A tryptophan on one of the target's strands is the most distinctive residue of this site, which also includes loop phenylalanines and a helical histidine. The target is the C-terminal domain of a bacterial Activator of Hsp90 ATPase homologue 1/2-like protein, and the binder is an 86-residue helical minibinder.

Target sequence: MNQNLIMKKNISIQTSISKVWNALIDPEVIKLYLFGTQAISDWKEGSSIIFTGVWNGKEYKDHGTILKLEKEKMFRYNYWSSFSGVANIPENYSILTFELKPEGNFTSLSLTQENFPNPAAYEHSDVGWNQALNILKENLEK

Starting binder: SEEIEKLIEQAKALLEEAPKLAKKLRREEEEAEEEGGSSSAASAAAETRQQLMRVMWILRYVLAIIRYVIEEEERERRRRRRRERQ

Co-folded model of the target and the binder:
């Protein structure tokens, strides 16, 4: 009601743009920075993207649709979490946008997430992506 | 209300799982130290640590959503009472 919460993160990674891009779309690398989360997709614009794992013997699934997939430039998808406490309808999906730019020997990674259904979803993403991006940067700068 | 009940059940399950993972992690870390930090024991501990981080991250989210929904219901109740008194 009162605020449009927009999450923005920017990091600079001392590696090639191709390696940063691969980290966004390779499920084995995604597992490393998303705490063991499995990503499943055909990796094409319009394809579903599913984030899943198991807790207490049960599978959970969060999902969305890939909106843009421009190699080494932009990856955008919408997203709904089964833990969000809101109905699975289009109005409740947030949108994540990753943008890459070369900066000499570094790659600039920008992440924006918008259209959060509530402040708790914003806080969850803010905390999680701070940790995830640090892990990603450390992994790629090895 | 039905959505909150599901979230409460999920929180209960996560609260049961987190201590088990923490105990498992401590055991695996002790085994890695006894083996001089061998890659096998260290790999098991790393995997368990990721699982615990994920469980805690999801638990924090579920609890935050429950709190948010309860607080919104209280705000609506107060607004309704104020209008009825006017």
């Amino acid at each position: 009601m009162n605020q449009n919460l927009i999450m923005k993160k920017n990091i600079s990674i001392q590696t090639s743009i191709s390696k940063v891009w691969n980290a966004l779309i390779d499920p084995e690398v995604i597992k490393l920075y998303l705490f063991g989360t499995q990503a499943i997709s055909d990796w094409k614009e319009g394809s579903s993207i599913i984030f899943t794992g198991v807790w207490n013997g049960k599978e959970y699934k969060d999902h969305g649709t890939i909106l843009k997939l421009e190699k080494e430039k932009m990856f955008r998808y919408n997203y709904w979490s089964s833990f969000s406490g809101v109905a699975n309808i289009p109005e409740n999906y947030s949108i994540l946008t990753f943008e890459l730019k070369p900066e000499g020997n570094f790659t600039s990674l920008s992440l924006t997430q918008e259209n959060f259904p509530n402040p708790a979803a914003y806080e969850h993403s803010d905390v999680g992506w701070n940790q995830a991006l640090n892990i990603l940067k450390e992994n790629l700068e090895k | 209300s039905e959505e909150i009940e599901k979230l409460i059940e999920q929180a209960k399950a996560l609260l049961e799982e987190a201590p088990k993972l923490a105990k498992k992690l401590r055991r695996e870390e002790e085994e890695a130290e006894e083996e001089g930090g061998s890659s096998s024991a260290a790999s098991a501990a790393a995997e368990t640590r990721q699982q615990l981080m994920r469980v805690m991250w999801i638990l924090r989210y579920v609890l935050a959503i429950i709190r948010y929904v309860i607080e919104e219901e209280e705000r609506e109740r107060r607004r309704r009472r104020r209008r009825e008194r006017q």

All structures and binding effects here are model predictions, and none has been measured. Each trial edits the binder and is compared with the parent sequence, the best design up to that point.

## Trial 1: Positions 7, 61 and 65

What do L7F in helix 1 and Y61L and I65D in helix 2 do together?

Prediction: The calculation strongly disfavors them and finds no reliable bound arrangement. In the parent sequence, L7 only grazes the target, while Y61 lies against target F83, S84, A120, A121 and H124, and I65 against S84 and A120. Losing a ring and adding a charge here could both be costly, but their effects cannot be separated.

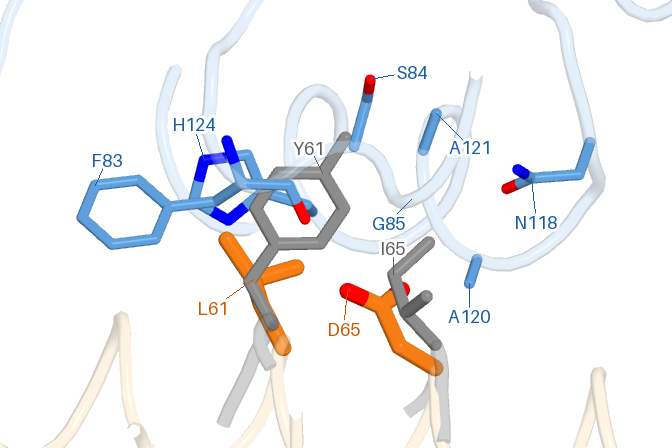
Y61L and I65D, laid onto the parent sequence's pose near target F83, S84 and H124, with old side chains gray, new ones orange and target residues blue. Each close-up shows one of several predicted models, with close polar atoms joined by dashes; the description keeps to bonds found in a majority of the models.

## Trial 2: Positions 50 and 53

How do Q50L and M53A fare in helix 2?

Prediction: The calculation is essentially indifferent. Position 50 trades a hydrogen bond to the target's L32 backbone for nonpolar contact with F35. A53 still reaches F35, suggesting that methionine's length is dispensable.

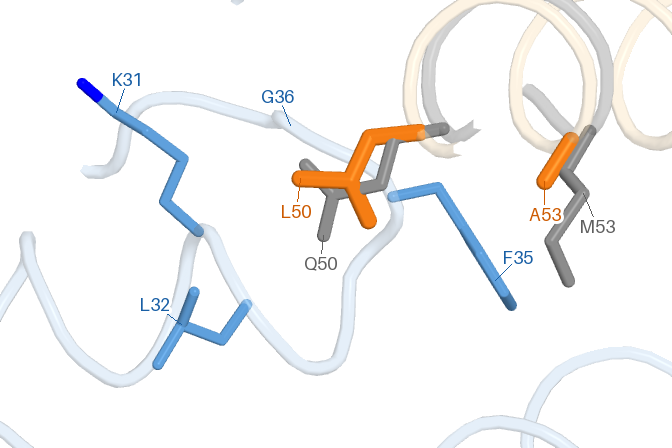
Q50L and M53A near target L32 and F35.

## Trial 3: Position 50

What about Q50N, a shorter amide?

Prediction: It is neither favored nor disfavored. N50 also gives up the bond to target L32 and rests against F35, so that bond appears replaceable.

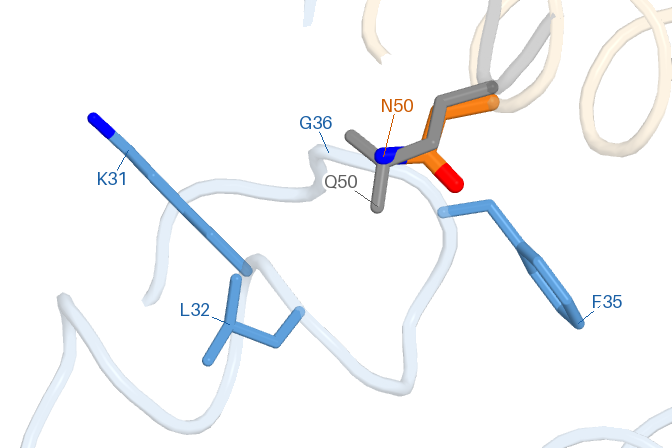
Q50N near target L32 and F35.

## Trial 4: Positions 14 and 64

What follows from L14P in helix 1 with A64K in helix 2?

Prediction: The pair comes out about even. P14 keeps leucine's contact with target W55. Where A64 merely brushed target A120, K64 forms a salt bridge with E123. That gain might offset proline's strain on the helix, though neighboring contacts shift too.

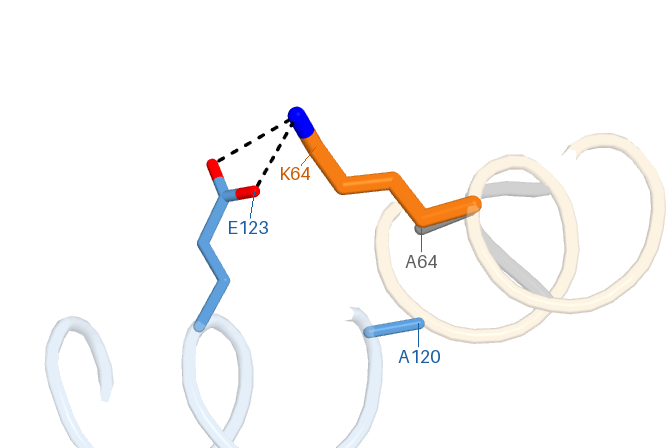
A64K near target A120 and E123.

## Trial 5: Positions 13 and 64

And A13M in helix 1 with A64P?

Prediction: These are heavily disfavored, leaving no trustworthy model of the complex. A13 sits against target W55 and N56, where methionine may not fit, and proline could distort helix 2 beside target A120. Either could be responsible.

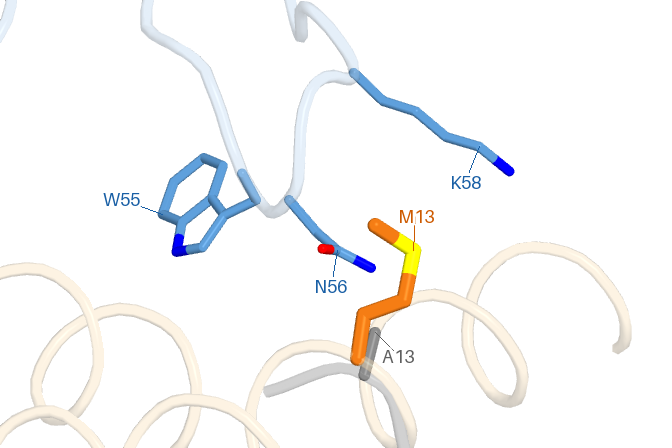
A13M near target W55, N56 and K58.

## Trial 6: Positions 13, 61 and 65

What happens with A13G, Y61N and I65A?

Prediction: The calculation disfavors them by a wide margin and cannot place the binder convincingly. All three shrink side chains that touch the target, at W55 or between S84 and A120. As in trial 1, the ring at binder position 61 is gone, making it a plausible but unisolated cause.

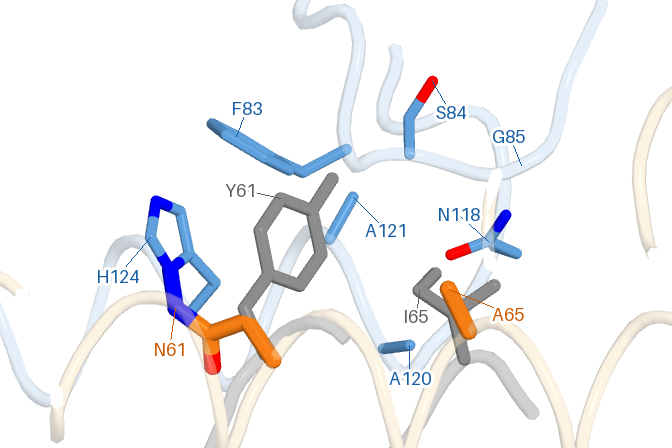
Y61N and I65A near target F83, S84, A120 and H124.

## Trial 7: Position 54

What does R54T do in helix 2?

Prediction: This lone edit is strongly disfavored, and the binding pose becomes uncertain. R54 lies along target F35 and hydrogen bonds to its backbone and to Y60. Threonine may be poorly shaped to replace it, since it branches right beside the backbone.

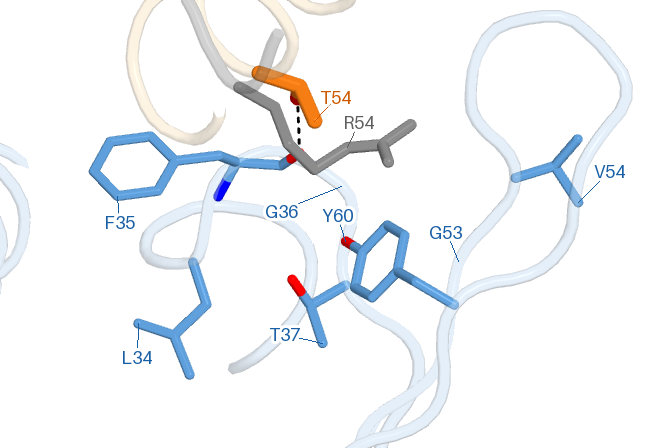
R54T near target F35 and Y60.

## Trial 8: Positions 54 and 68

How about R54N with Y68W, both in helix 2?

Prediction: The pair is favored by the calculation. N54 keeps the contact with target F35 and the hydrogen bond to Y60, so arginine's charge and length appear unnecessary. W68 meets target N118 and P119 as tyrosine did, perhaps covering them better with its larger ring. Some helix 1 contacts are lost, and neither edit can claim the gain alone. Both enter the parent sequence.

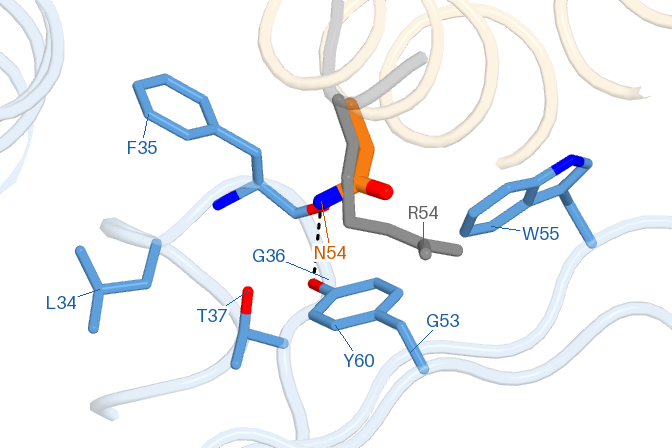
R54N near target F35, T37 and Y60.

## Trial 9: Positions 14 and 17

What comes of L14A and E17M in helix 1?

Prediction: The calculation disfavors them. Position 14 still touches target W55 and position 17 still touches N56, but binder V62 loses F83. Alanine may cover the tryptophan less well, although proline was tolerated there in trial 4, so the cause is unclear.

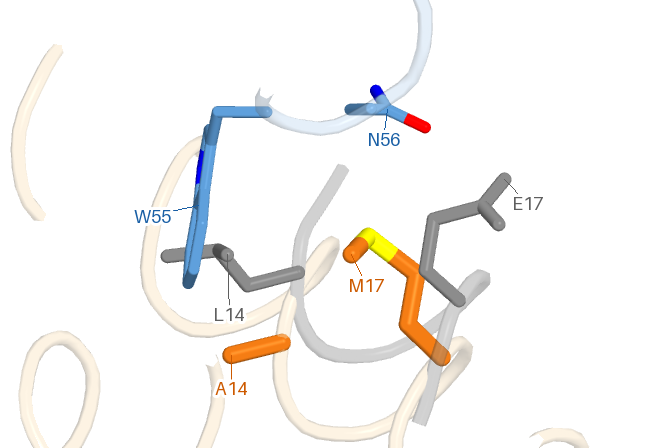
L14A and E17M near target W55 and N56.

## Trial 10: Positions 14 and 65

How do L14M and I65Q compare with the parent sequence?

Prediction: They are about level with it. M14 reaches target F83 as well as W55. Q65 keeps isoleucine's contacts and adds hydrogen bonds to target N118 and the S84 backbone. Meanwhile, binder W57 loses its bond to the H124 backbone and Y61 loses A120, possibly canceling the gains.

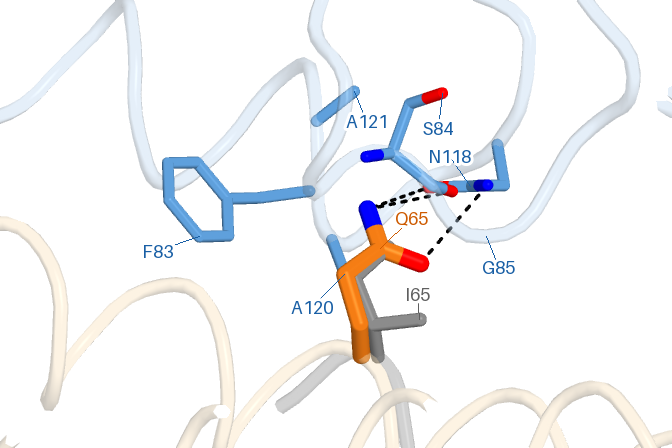
I65Q near target S84, N118 and A120.

## Trial 11: Position 50

What does Q50L do on its own?

Prediction: The calculation shows no real preference. Q50 now hydrogen bonds to the target's K31 backbone and touches F35 and G36, whereas leucine only skims them. Again, a hydrogen bond from this position seems optional.

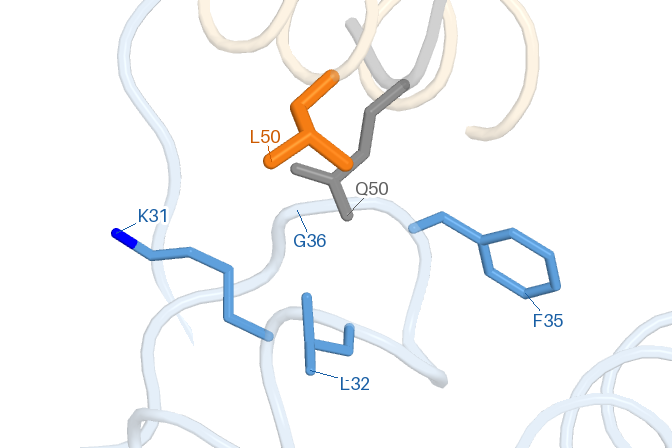
Q50L near target K31, F35 and G36.

## Trial 12: Positions 54 and 65

What about N54L with I65N?

Prediction: They leave the design's standing unchanged. L54 replaces the hydrogen bond to target Y60 with nonpolar contact and stays against F35. N65 leaves target A120 but bonds to N118 and the F83 and S84 backbone. Arginine, asparagine and leucine all branch farther out than threonine, which supports a shape requirement at position 54.

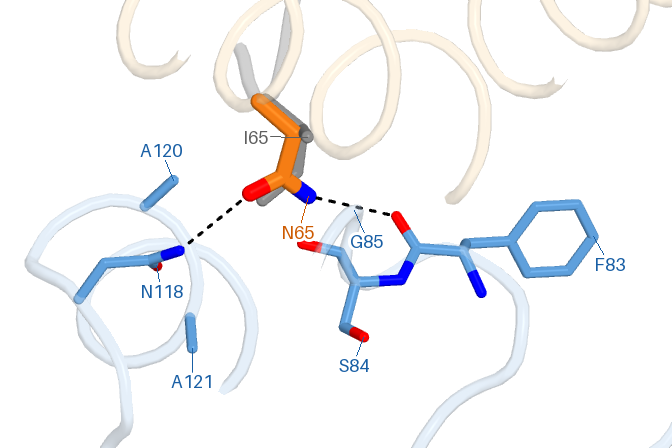
I65N near target F83, S84 and N118.

## Trial 13: Position 7

What is the effect of L7A in helix 1?

Prediction: It is favored by the calculation and joins the parent sequence. L7 only brushed target F83, and A7 has no lasting target contact, while binder I65 gains G85. Trimming the leucine may let that target loop settle closer, but the contacts explain little.

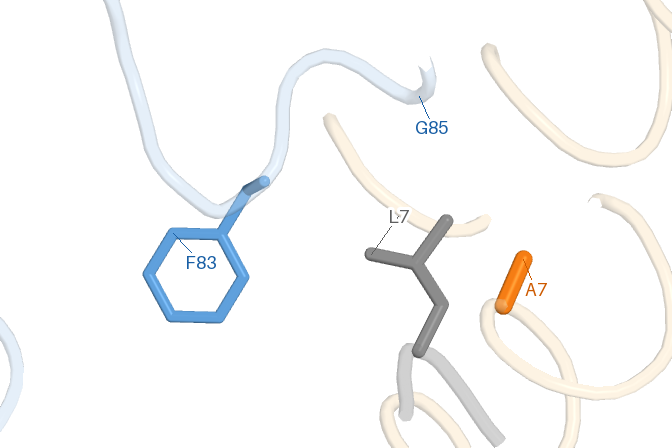
L7A near target F83 and G85.

## Trial 14: Positions 64, 65 and 69

How do A64L, I65T and V69L fare in helix 2?

Prediction: The calculation favors the set. L64 extends alanine's contact with target A120 to E123 and H124. T65 exchanges isoleucine's nonpolar contacts for a hydrogen bond to the target's F83 backbone. L69 just reaches target G85, where valine had no steady partner. Better filling beside the target helix and a polar partner for the loop may outweigh binder W57's lost hydrogen bonds to H124. All three carry forward, with the credit unresolved.

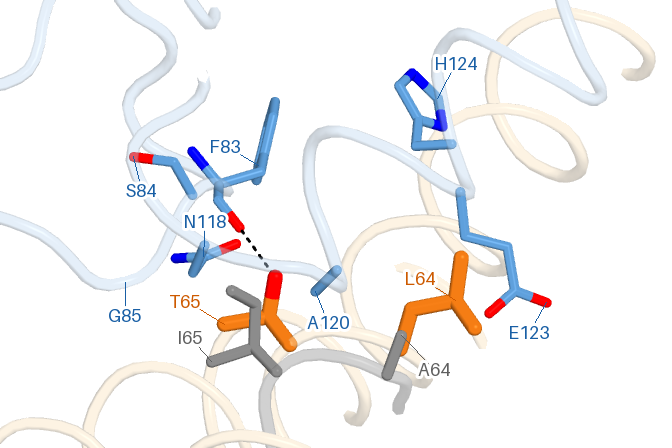
A64L and I65T near target F83, A120, E123 and H124.

## Trial 15: Positions 18, 43 and 61

What happens with A18F in helix 1 plus S43A and Y61F in helix 2?

Prediction: They are disfavored by the calculation. Positions 18 and 43 have no regular target contact before or after, and F61 keeps all of tyrosine's neighbors, including target F83 and H124. The contacts do not account for the decline.

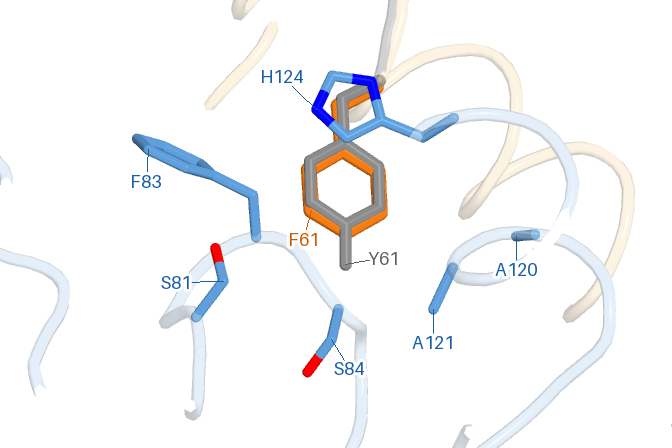
Y61F near target S81, F83, S84 and H124.

## Trial 16: Positions 17, 58 and 61

What do E17F, I58R and Y61F do together?

Prediction: The calculation rates them about equal to the parent sequence. F17 swaps a hydrogen bond to target N56 for contact with W55 and N56. R58 keeps target F83 and forms a salt bridge with D62, but leaves W55 and Y60. F61 again retains its contacts, so the hydroxyl may be optional unless the other edits mask its loss.

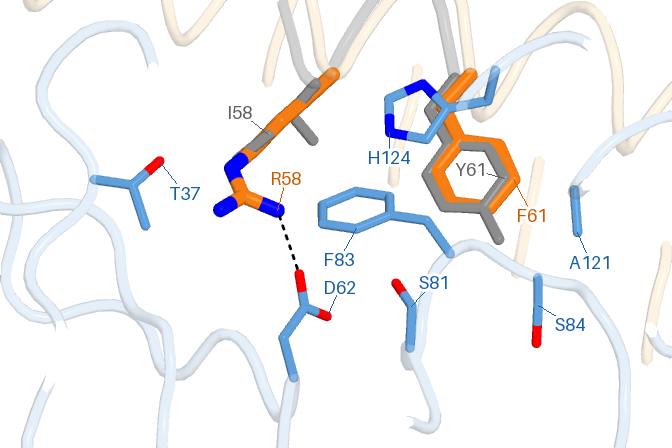
I58R and Y61F near target D62, F83 and H124.

## What this target wants

The best design comes from trial 14. It carries L7A, R54N, A64L, I65T, Y68W and V69L, and the calculation strongly favors it over the start, with a confidently modelled interface.

Final binder: SEEIEKAIEQAKALLEEAPKLAKKLRREEEEAEEEGGSSSAASAAAETRQQLMNVMWILRYVLLTIRWLIEEEERERRRRRRRERQ

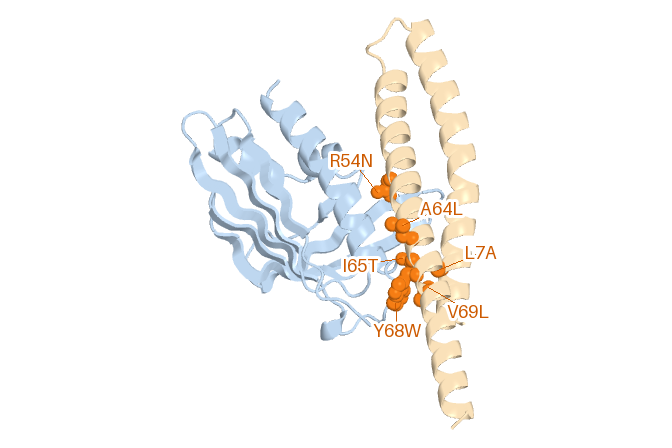
The final complex, with the target pale blue, the binder pale orange and side chains that differ from the start as orange spheres.

The predictions favor a nonpolar core on binder helix 2. An aromatic ring at position 61 sits against target F83 and H124, W57 meets F35 and H124, and I58 and V62 cover F83, although positions 57 and 62 were never varied. From helix 1, leucine or methionine at position 14 covers target W55.

Around that core, the predictions favor asparagine at 54, with leucine tolerated, and alanine at 7. Leucine at 64, threonine at 65 and tryptophan at 68 belong to favored combinations. Position 65 accepts neutral polar side chains that bond to the target's loop backbone, and position 50 is permissive.

The clearest thing to avoid is threonine at 54. Losing the ring at 61, aspartate or alanine at 65, proline at 64 and replacing A13 also call for caution, though each appears only in strongly disfavored combinations. Extra hydrogen bonds or salt bridges do not reliably improve predicted binding.